# Fitting an antibody to a septum formation-related domain

The surface this antibody covers has three parts: strands rich in tyrosine, an acidic helix, and surrounding loops that mix polar and greasy side chains. It belongs to a septum formation-related domain-containing protein from an Actinomycetota bacterium.

Target: MNAITIKRITFGIFAITFVISSCGKGAQGDSFGVVINVGDCSNSNLSQIVDKLELVPCDEPHALEAYSIVTSSATTYPGADALEVFAEQSCIDEFFGYVGVELPQSILYYTYVYPSVTSWNIKSDRSVVCFIYKATEPLLTKSVKGSKL

Starting antibody Fv: VH: DVQLQESGPSLVKPSQTLSLTCSVTGDRFISFKWSWIRKFPGNRLEYMGYVNILGHAGYNPSLKSRISITRDTSKNQYYLDLNSVTTEDTATYYCANNPLEYWGQGTLVTVSA VL: DIVLTQSPATLSVTPGNSVSLSCRASQSVRIKLHWYQQKSHESPRLLIKYSSYRMSGIPSRFRGRGRGTRFRLSINSVETEDFGMYFCQQDYSRLRTFGGGTKLEIK

Backbone model:
Amino acid sequence: MNAITIKRITFGIFAITFVISSCGKGAQGDSFGVVINVGDCSNSNLSQIVDKLELVPCDEPHALEAYSIVTSSATTYPGADALEVFAEQSCIDEFFGYVGVELPQSILYYTYVYPSVTSWNIKSDRSVVCFIYKATEPLLTKSVKGSKL
Amino acid sequence: DVQLQESGPSLVKPSQTLSLTCSVTGDRFISFKWSWIRKFPGNRLEYMGYVNILGHAGYNPSLKSRISITRDTSKNQYYLDLNSVTTEDTATYYCANNPLEYWGQGTLVTVSA
Amino acid sequence: DIVLTQSPATLSVTPGNSVSLSCRASQSVRIKLHWYQQKSHESPRLLIKYSSYRMSGIPSRFRGRGRGTRFRLSINSVETEDFGMYFCQQDYSRLRTFGGGTKLEIK
């Protein structure tokens, strides 16, 4: 009993639809303690970010949101000065596409973290993480993506 | 609101080190760079340098052999040390955030024997 | 270094008239040029960020324009509280620099 035979030929057929969002390579650094992805929110104070970054849901009060991760193409550690220049320009360029208004019109600020020579050499870290932040109260209570704030 | 306040000596003798502290107070405040600026008696402003949240500093080349800018994040304090001062370092010293939006009130430092 | 040249050094004006202050950069700073006012015995006050964007609380008579190497600050119908020093400042390079200033004074 059992017949079977179906030809599924030129059709790739089974539509199992995974929506796999891409990934960014999260920022890696000795001071973060966690992988960062675009859209992640945190209530950590930036002055303490080097110790630990604690992620929170973006619908809870938060001061920070990661809005871009940009990879350096340098083959050797370019130095902190050069990485800072790269980070500054990259994060400015990425701001409008995320928030929806030009940086000068925004009530939001930006900052960034870039690799140390240790994270570059030991962990192969090449990533600049751009963060949006609100400098003062009240804190943000949702994502700023597309917010035009 | 954010407040910045410079503190330190108002009189320093030539050849000594000028040491100033910038204290940041107020509601929760976040910035990624803290700058020192000075105004000379002739109303000329000079950007001296900064320290960022990663502890990296950048200095005006005209000062780089004499200047140090550091931070203590646990105290929300930022420090300027200027070595080997002369009377030409007499100025009003300001700290500010980036993009130089919030400034301290300034502290006049006189370098005199 | 990026040198900022402000002109004129002094600008005398009768209140009610309009003025324009110039700032030229030795190389392009794109739009990363900012304008400050400083009155006697006060800290500098940021008026215009990024060439043209007025800070909150700054009167609409202040307007900035320009990009690249040439920038202007206009003050329409100067009021008596507007007299003082005006500085341009760039942050395109890591070393921020200031212009030499323009003194706005009563004619």
């Amino acid at each position: 009993m059992n017949a079977i035979t179906i030809k599924r030929i030129t059709f790739g057929i089974f539509a199992i639809t995974f929506v796999i969002s891409s990934c960014g390579k999260g920022a890696q650094g000795d001071s973060f303690g966690v992988v960062i992805n675009v859209g992640d929110c945190s209530n950590s104070n930036l002055s303490q970010i080097v110790d630990k970054l604690e992620l929170v849901p973006c619908d809870e009060p938060h001061a920070l949101e990661a809005y871009s991760i940009v990879t350096s193409s340098a083959t050797t550690y370019p130095g902190a000065d050069a990485l800072e220049v790269f980070a500054e320009q990259s994060c400015i360029d990425e701001f409008f596409g995320y928030v929806g208004v030009e940086l000068p019109q925004s009530i939001l600020y930006y900052t960034y973290v870039y690799p140390s020579v240790t994270s570059w050499n030991i962990k192969s870290d090449r990533s600049v993480v751009c963060f949006i932040y609100k400098a003062t109260e009240p804190l943000l209570t949702k994502s700023v993506k597309g917010s035009k704030l | 609101d954010v407040q910045l306040q410079e503190s330190g000596p108002s009189l320093v003798k030539p050849s000594q080190t000028l040491s100033l502290t910038c204290s940041v107070t107020g509601d929760r405040f976040i910035s990624f760079k803290w700058s020192w600026i000075r105004k000379f008696p002739g109303n000329r402003l000079e950007y001296m340098g900064y320290v960022n949240i990663l502890g990296h500093a950048g200095y005006n080349p005209s000062l780089k052999s004499r200047i140090s800018i550091t931070r203590d994040t646990s105290k929300n304090q930022y420090y300027l040390d200027l070595n080997s001062v002369t009377t030409e370092d007499t100025a009003t010293y300001y700290c500010a955030n980036n993009p130089l939006e919030y400034w301290g009130q300034g502290t006049l430092v006189t370098v005199s024997a | 270094d990026i040198v900022l040249t402000q002109s004129p050094a002094t600008l005398s004006v009768t209140p009610g008239n309009s003025v324009s202050l110039s700032c030229r950069a030795s190389q392009s700073v794109r739009i990363k040029l900012h304008w400050y006012q400083q009155k006697s015995h006060e800290s500098p006050r940021l008026l215009i960020k990024y060439s043209s964007y007025r800070m909150s609380g700054i009167p609409s008579r202040f307007r900035g324009r320009g990009r690249g190497t040439r920038f202007r600050l206009s003050i329409n119908s100067v009021e008596t509280e507007d007299f003082g020093m005006y500085f341009c400042q760039q942050d395109y390079s890591r070393l921020r620099t200031f212009g030499g200033g323009t003194k706005l004074e009563i004619k």

All structures and outcomes here are computed predictions, untested by experiment. H: and L: mark the antibody's heavy and light chains, each numbered sequentially, and residues without a prefix belong to the target. Each mutant is built on and compared with the best design so far, called the template.

## The light chain and the acidic helix

Would you expect L:R30M + L:Y53H + L:R94E to loosen this binder's hold on the target?

Result: Yes, the predicted hold loosens greatly. In the template, L:Arg94 forms salt bridges with Asp81 and Glu84, L:Tyr53 rests on Pro104 and Gln105, and L:Arg30 grazes Gln89. The mutant cannot be placed reliably. Repulsion between the new glutamate and the acidic helix is a plausible cause, though no replacement is isolated.

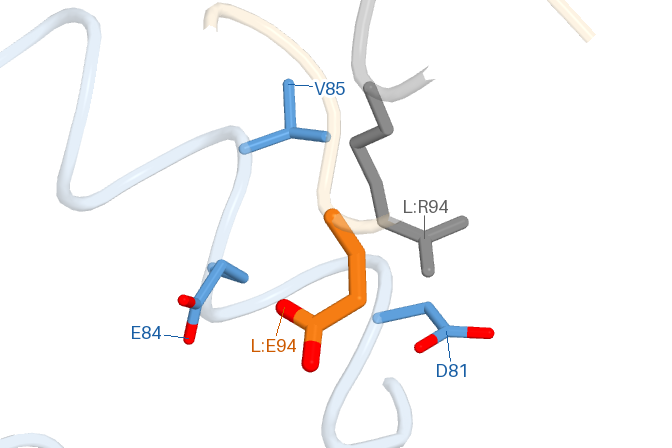
L:R94E beside Asp81, Glu84 and Val85, with the old side chain gray, the new one orange and target residues blue. In every panel, a dashed line is a polar contact in that particular model; the description keeps to bonds found in a majority of the models.

## The heavy chain across the strands and loops

What's H:I30F + H:L54Q likely to do to binding?

Result: Enhance it, the prediction says, and this mutant becomes the template. H:Ile30 only brushes the target, whereas the larger H:Phe30 lies against Asn45, Ala63, Tyr133 and Ala135 and makes a backbone hydrogen bond with Ala135. H:Gln54 keeps leucine's contacts with Val113 and Tyr114 and adds a hydrogen bond to the Tyr114 backbone. Either replacement could contribute.

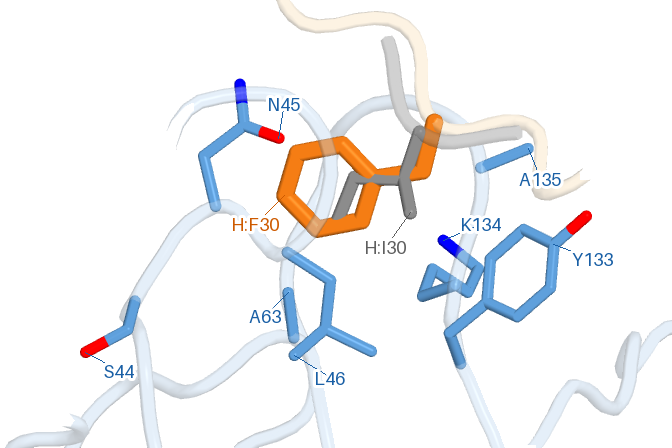
H:I30F among Asn45, Ala63, Tyr133 and Ala135.

Is the H:R28Y + H:S31G + H:P99F mutant a weaker or stronger partner?

Result: Neither, as modelled, so the template stays. H:Tyr28 trades arginine's hydrogen bonds to Asn43 for contact with Glu137, and H:Gly31 gives up serine's faint contacts. H:Phe99 reaches Tyr110 as well as Tyr109, but H:Phe30 loses its bond to Ala135. Gains and losses may cancel.

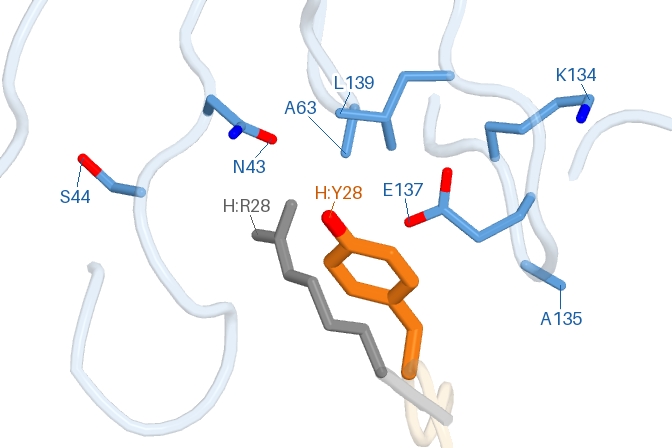
H:R28Y near Asn43, Ala135, Glu137 and Leu139.

Would you expect H:F32N + H:H56K to loosen the hold?

Result: Yes, it is predicted to loosen. H:Phe32 sits against Thr111 and Tyr112, which the small, polar asparagine hardly reaches. H:Lys56 still meets Ala80 but lacks histidine's hydrogen bond to Asp81, and the antibody shifts. A positive charge near an acid does not guarantee a salt bridge.

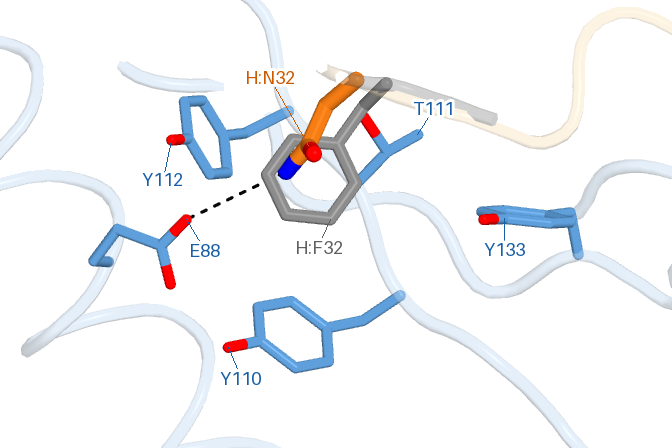
H:F32N beside Glu88, Thr111 and Tyr112.

What's H:F32L + H:Q54V likely to do to binding?

Result: Diminish it sharply, by prediction. H:Leu32 retains Thr111 but not Tyr112. H:Val54, short and without glutamine's amide, loses Val113 and Tyr114, hydrogen bond included. The pose moves too, suggesting that greasy side chains need the right reach to be useful here.

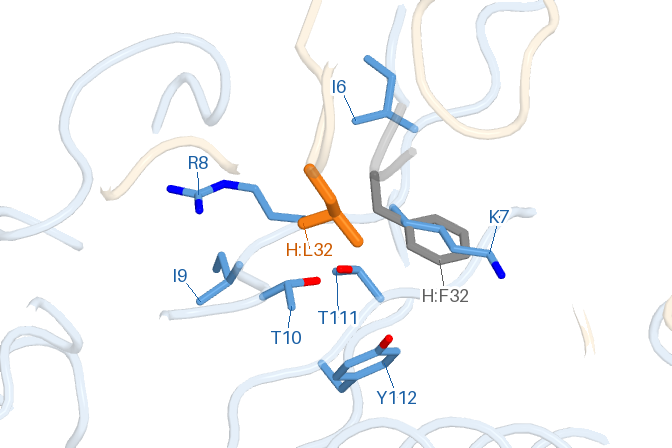
H:F32L with Thr111, Tyr112 and the stretch from Ile6 to Thr10.

Is the H:R28Y + H:I53V mutant a weaker or stronger partner?

Result: Apparently neither in the computed complex, and the template stays. H:Tyr28 leaves Asn43 and spreads over Asn45, Ala63 and the loop around Glu137. H:Val53 touches Leu46 and Ser47 as isoleucine does, while H:Thr73 loses Ser47. The tyrosine's broader contact brings no clear net gain.

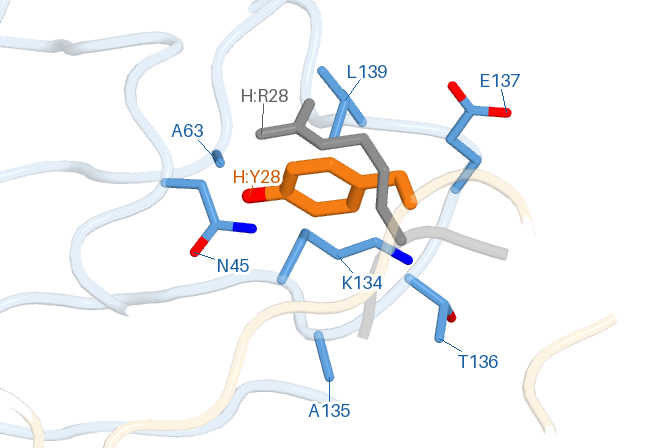
H:R28Y with Asn45, Ala63, Thr136, Glu137 and Leu139.

Would you expect H:R28Y + H:S31G to loosen the hold?

Result: No, the predicted hold tightens, making this the template. H:Tyr28 exchanges the Asn43 bonds for a seat on Ala135, Thr136, Glu137 and Leu139. H:Gly31, like serine, only skims the target, so its flexibility may be what counts. The same pair gives no gain alongside H:P99F, so the benefit depends on context.

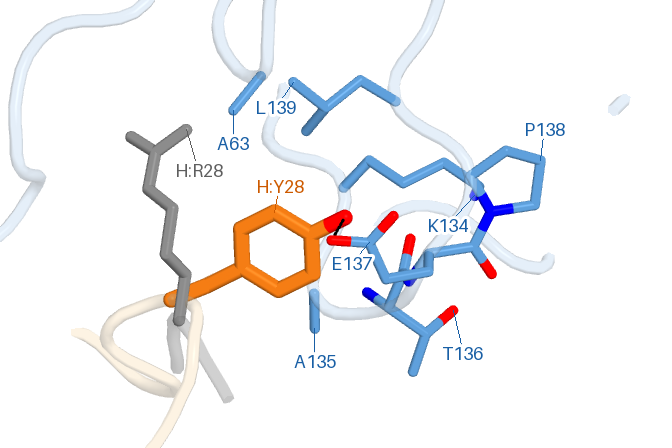
H:R28Y against Ala135, Thr136, Glu137 and Leu139.

## Around the strand tyrosines

What's H:G31S + H:P99K + L:Y92S likely to do to binding?

Result: It is expected to diminish it. H:Lys99 gains a salt bridge to Glu88 and a hydrogen bond to Tyr110 but abandons proline's contact with Tyr109. Elsewhere, H:Tyr50 loses its bond to Glu84. Contact remains faint at H:31, and neither residue at L:92 engages the target. The new charge pair apparently cannot offset the other changes.

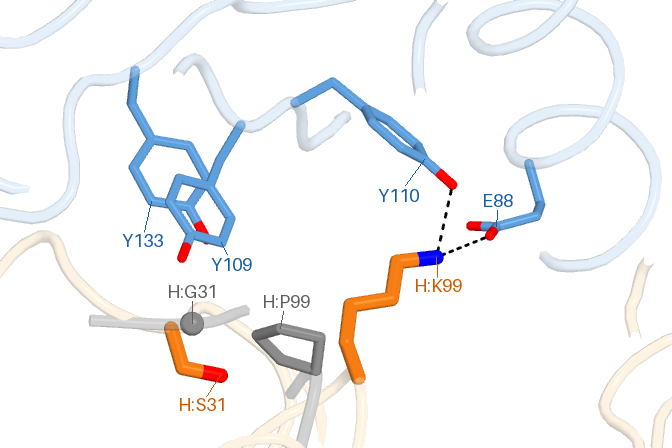
H:P99K and H:G31S with Glu88, Tyr109, Tyr110 and Tyr133.

Is the H:G31L + H:I53V mutant a weaker or stronger partner?

Result: Neither, by prediction, so it is not carried forward. H:Leu31 presses on Leu46, Leu64 and Tyr133, where glycine offers little, and H:53 makes only glancing contacts either way. The antibody shifts, and H:Tyr28, H:Phe30 and H:Phe32 each lose a contact, perhaps the price of accommodating leucine.

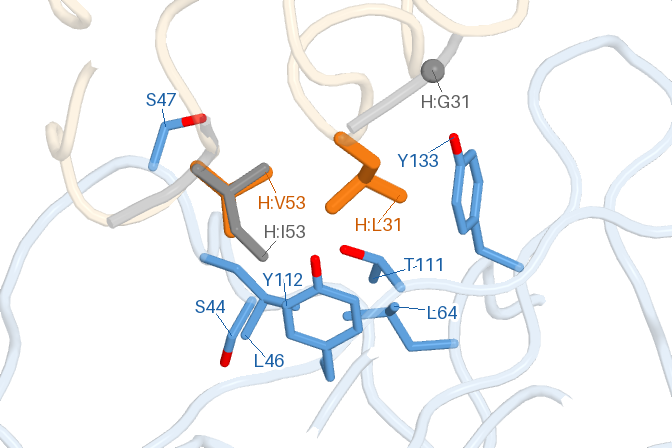
H:G31L and H:I53V near Leu46, Leu64 and Tyr133, with the old binder laid onto the new pose.

Would you expect H:G58F + H:P99F + L:S51A to loosen the hold?

Result: No, the modelled hold tightens, and all three enter the template. H:Phe99 covers Tyr109 and Tyr110, where proline meets only Tyr109. The backbone from H:28 to H:30 gains hydrogen bonds to Tyr133, although some packing is lost elsewhere. Neither H:58 nor L:51 has steady target contact before or after. Since H:P99F brings no benefit in its earlier combination, the other two may act indirectly, but the contacts cannot settle this.

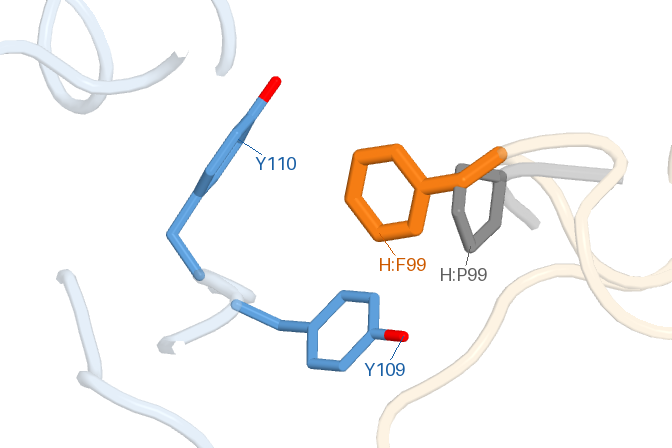
H:P99F beside Tyr109 and Tyr110.

## The first and second heavy-chain loops

What's H:G31K + H:I53Y likely to do to binding?

Result: Predicted binding falls steeply. In the template, the H:Gly31 backbone bonds to Thr111 and Tyr133, whereas lysine merely grazes Val50. H:Tyr53 leaves isoleucine's place on Leu46 for Val113 and Tyr114. The pose shifts and more backbone bonds to Tyr133 vanish, suggesting that the two larger side chains together do not fit the template's arrangement.

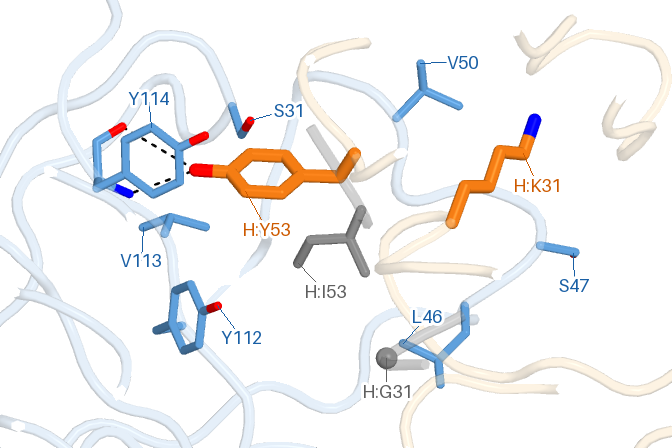
H:I53Y and H:G31K with Leu46, Val50, Val113 and Tyr114.

Is the H:F30N + H:H56L mutant a weaker or stronger partner?

Result: It is predicted to be neither, and the template stays. H:Asn30 loses the ring's packing on Leu64 and Tyr133, but keeps Asn45 and the backbone bond to Tyr133, and adds one to Ser47. H:Leu56 meets Tyr114 instead of Ala80 and Asp81. New contacts may compensate for the losses, which include several at H:Tyr28.

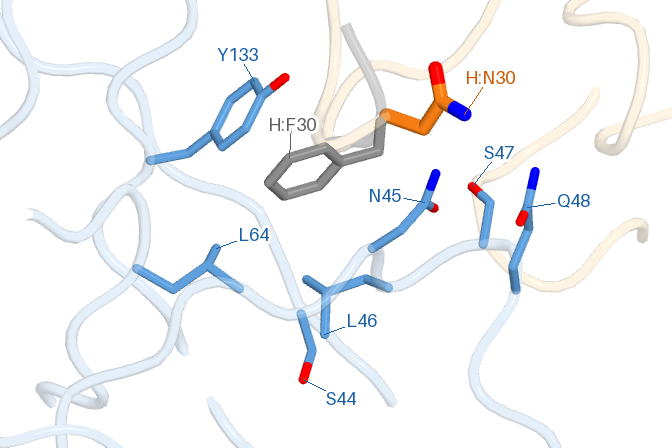
H:F30N among Asn45, Ser47, Leu64 and Tyr133.

Would you expect H:Y28R + H:F30Y + H:Y50E to loosen the hold?

Result: Yes, the computed hold loosens. H:Arg28 forms a salt bridge with Glu137 but loses the backbone bond to Tyr133, and H:Tyr30 retains only Asn45. At H:50, a tyrosine that hydrogen bonds to Glu84 gives way to a negative charge beside that acid, which probably repels it.

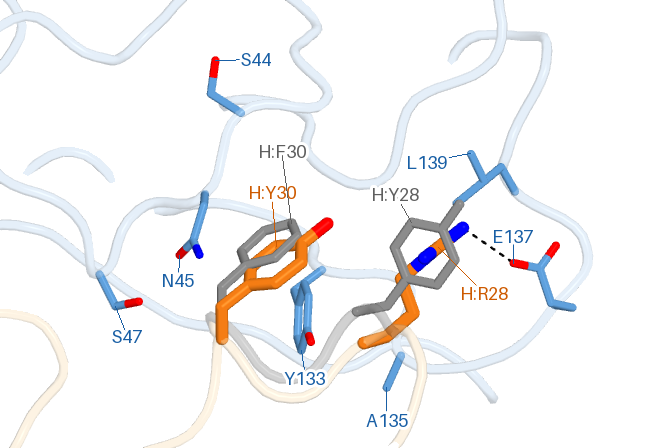
H:Y28R and H:F30Y with Asn45, Tyr133, Glu137 and Leu139.

What's H:Y28W + H:I53L + L:Y50W likely to do to binding?

Result: Diminish it, as modelled. H:Trp28 holds none of tyrosine's contacts, the antibody shifts, and neighboring backbone bonds to Tyr133 and Thr111 disappear. H:Leu53 preserves the Leu46 contact and L:Trp50 adds Leu103 to Pro104, so the bulkier ring at H:28 is the likeliest culprit.

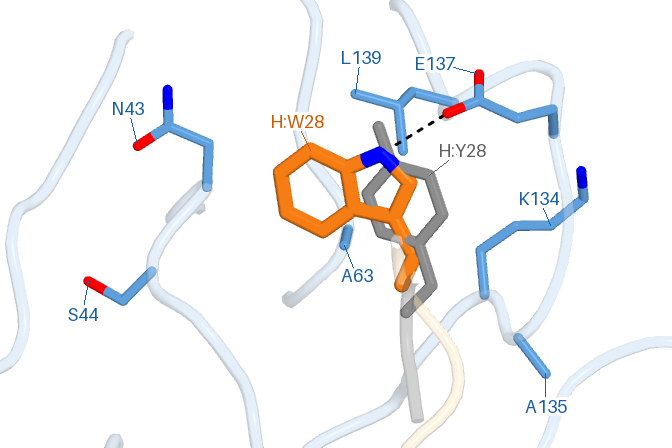
H:Y28W near Ala135, Glu137 and Leu139.

Is the H:Y28G + H:F32L mutant a weaker or stronger partner?

Result: Weaker, the prediction suggests. Glycine gives up tyrosine's grip on the Glu137 loop, and H:Leu32 keeps Tyr133 but loses Tyr109 and Ala135. The three residues between them lose backbone bonds as well, so the two rings may help hold that stretch in place.

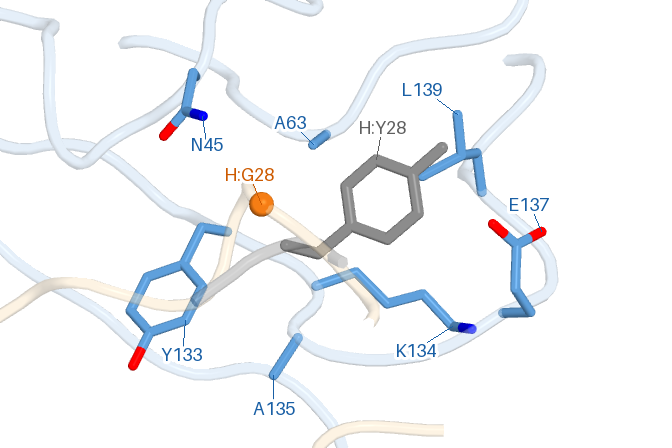
H:Y28G beside Tyr133, Ala135, Glu137 and Leu139.

Would you expect H:F32R + H:K33Y to loosen the hold?

Result: Yes, a looser hold is predicted. H:Arg32 leaves phenylalanine's site for Tyr110, Thr111 and Tyr112 and pairs with Glu88. H:Tyr33 keeps the hydrogen bond to Tyr112 but forfeits lysine's salt bridges to Glu84 and Glu88. Nearby backbone bonds also break, and one new bridge seems too little compensation.

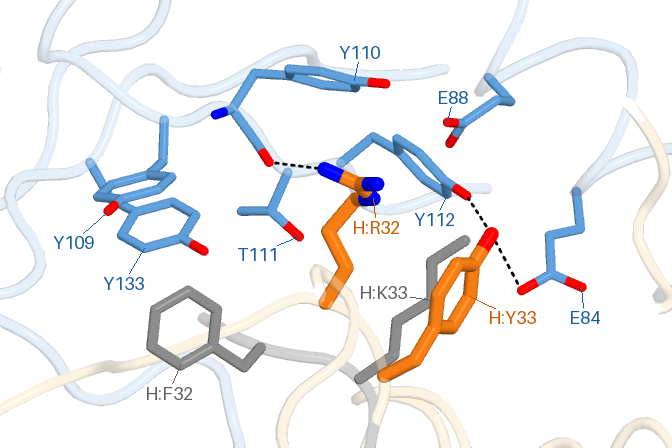
H:F32R and H:K33Y with Glu84, Glu88, Tyr110, Tyr112 and Tyr133.

## The whole interface

The best design carries H:R28Y + H:I30F + H:S31G + H:L54Q + H:G58F + H:P99F + L:S51A and is predicted to bind far better than the starting antibody.

Final Fv: VH: DVQLQESGPSLVKPSQTLSLTCSVTGDYFFGFKWSWIRKFPGNRLEYMGYVNIQGHAFYNPSLKSRISITRDTSKNQYYLDLNSVTTEDTATYYCANNFLEYWGQGTLVTVSA VL: DIVLTQSPATLSVTPGNSVSLSCRASQSVRIKLHWYQQKSHESPRLLIKYASYRMSGIPSRFRGRGRGTRFRLSINSVETEDFGMYFCQQDYSRLRTFGGGTKLEIK

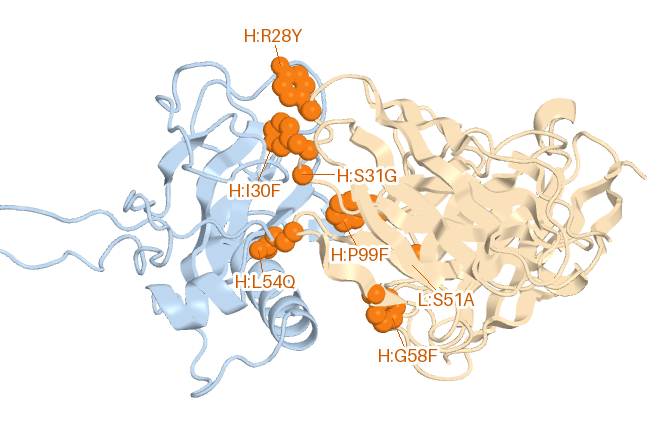
The final complex, with the target pale blue, the binder pale orange and side chains that differ from the start as orange spheres.

The predictions favor a first heavy-chain loop whose backbone bonds to Tyr133 and Thr111, with tyrosine at H:28, glycine at H:31 and phenylalanine at H:32. Phenylalanine also suits H:30, although asparagine there and leucine at H:31 are each tolerated in one combination. Glutamine at H:54 supplies a hydrogen bond to the Tyr114 backbone. Phenylalanine at H:99 covers Tyr109 and Tyr110, but appears favorable only in the company of H:Phe58 and L:Ala51.

Facing the acidic helix, the favored designs keep positive charges at H:33 and L:94 and a hydrogen-bonding tyrosine at H:50. The predictions argue against acids near Asp81 and Glu84, against removing the ring at H:32, against glycine or tryptophan at H:28, and against enlarging H:31 and H:53 together. Because every mutant combines replacements, these preferences for single positions remain inferences.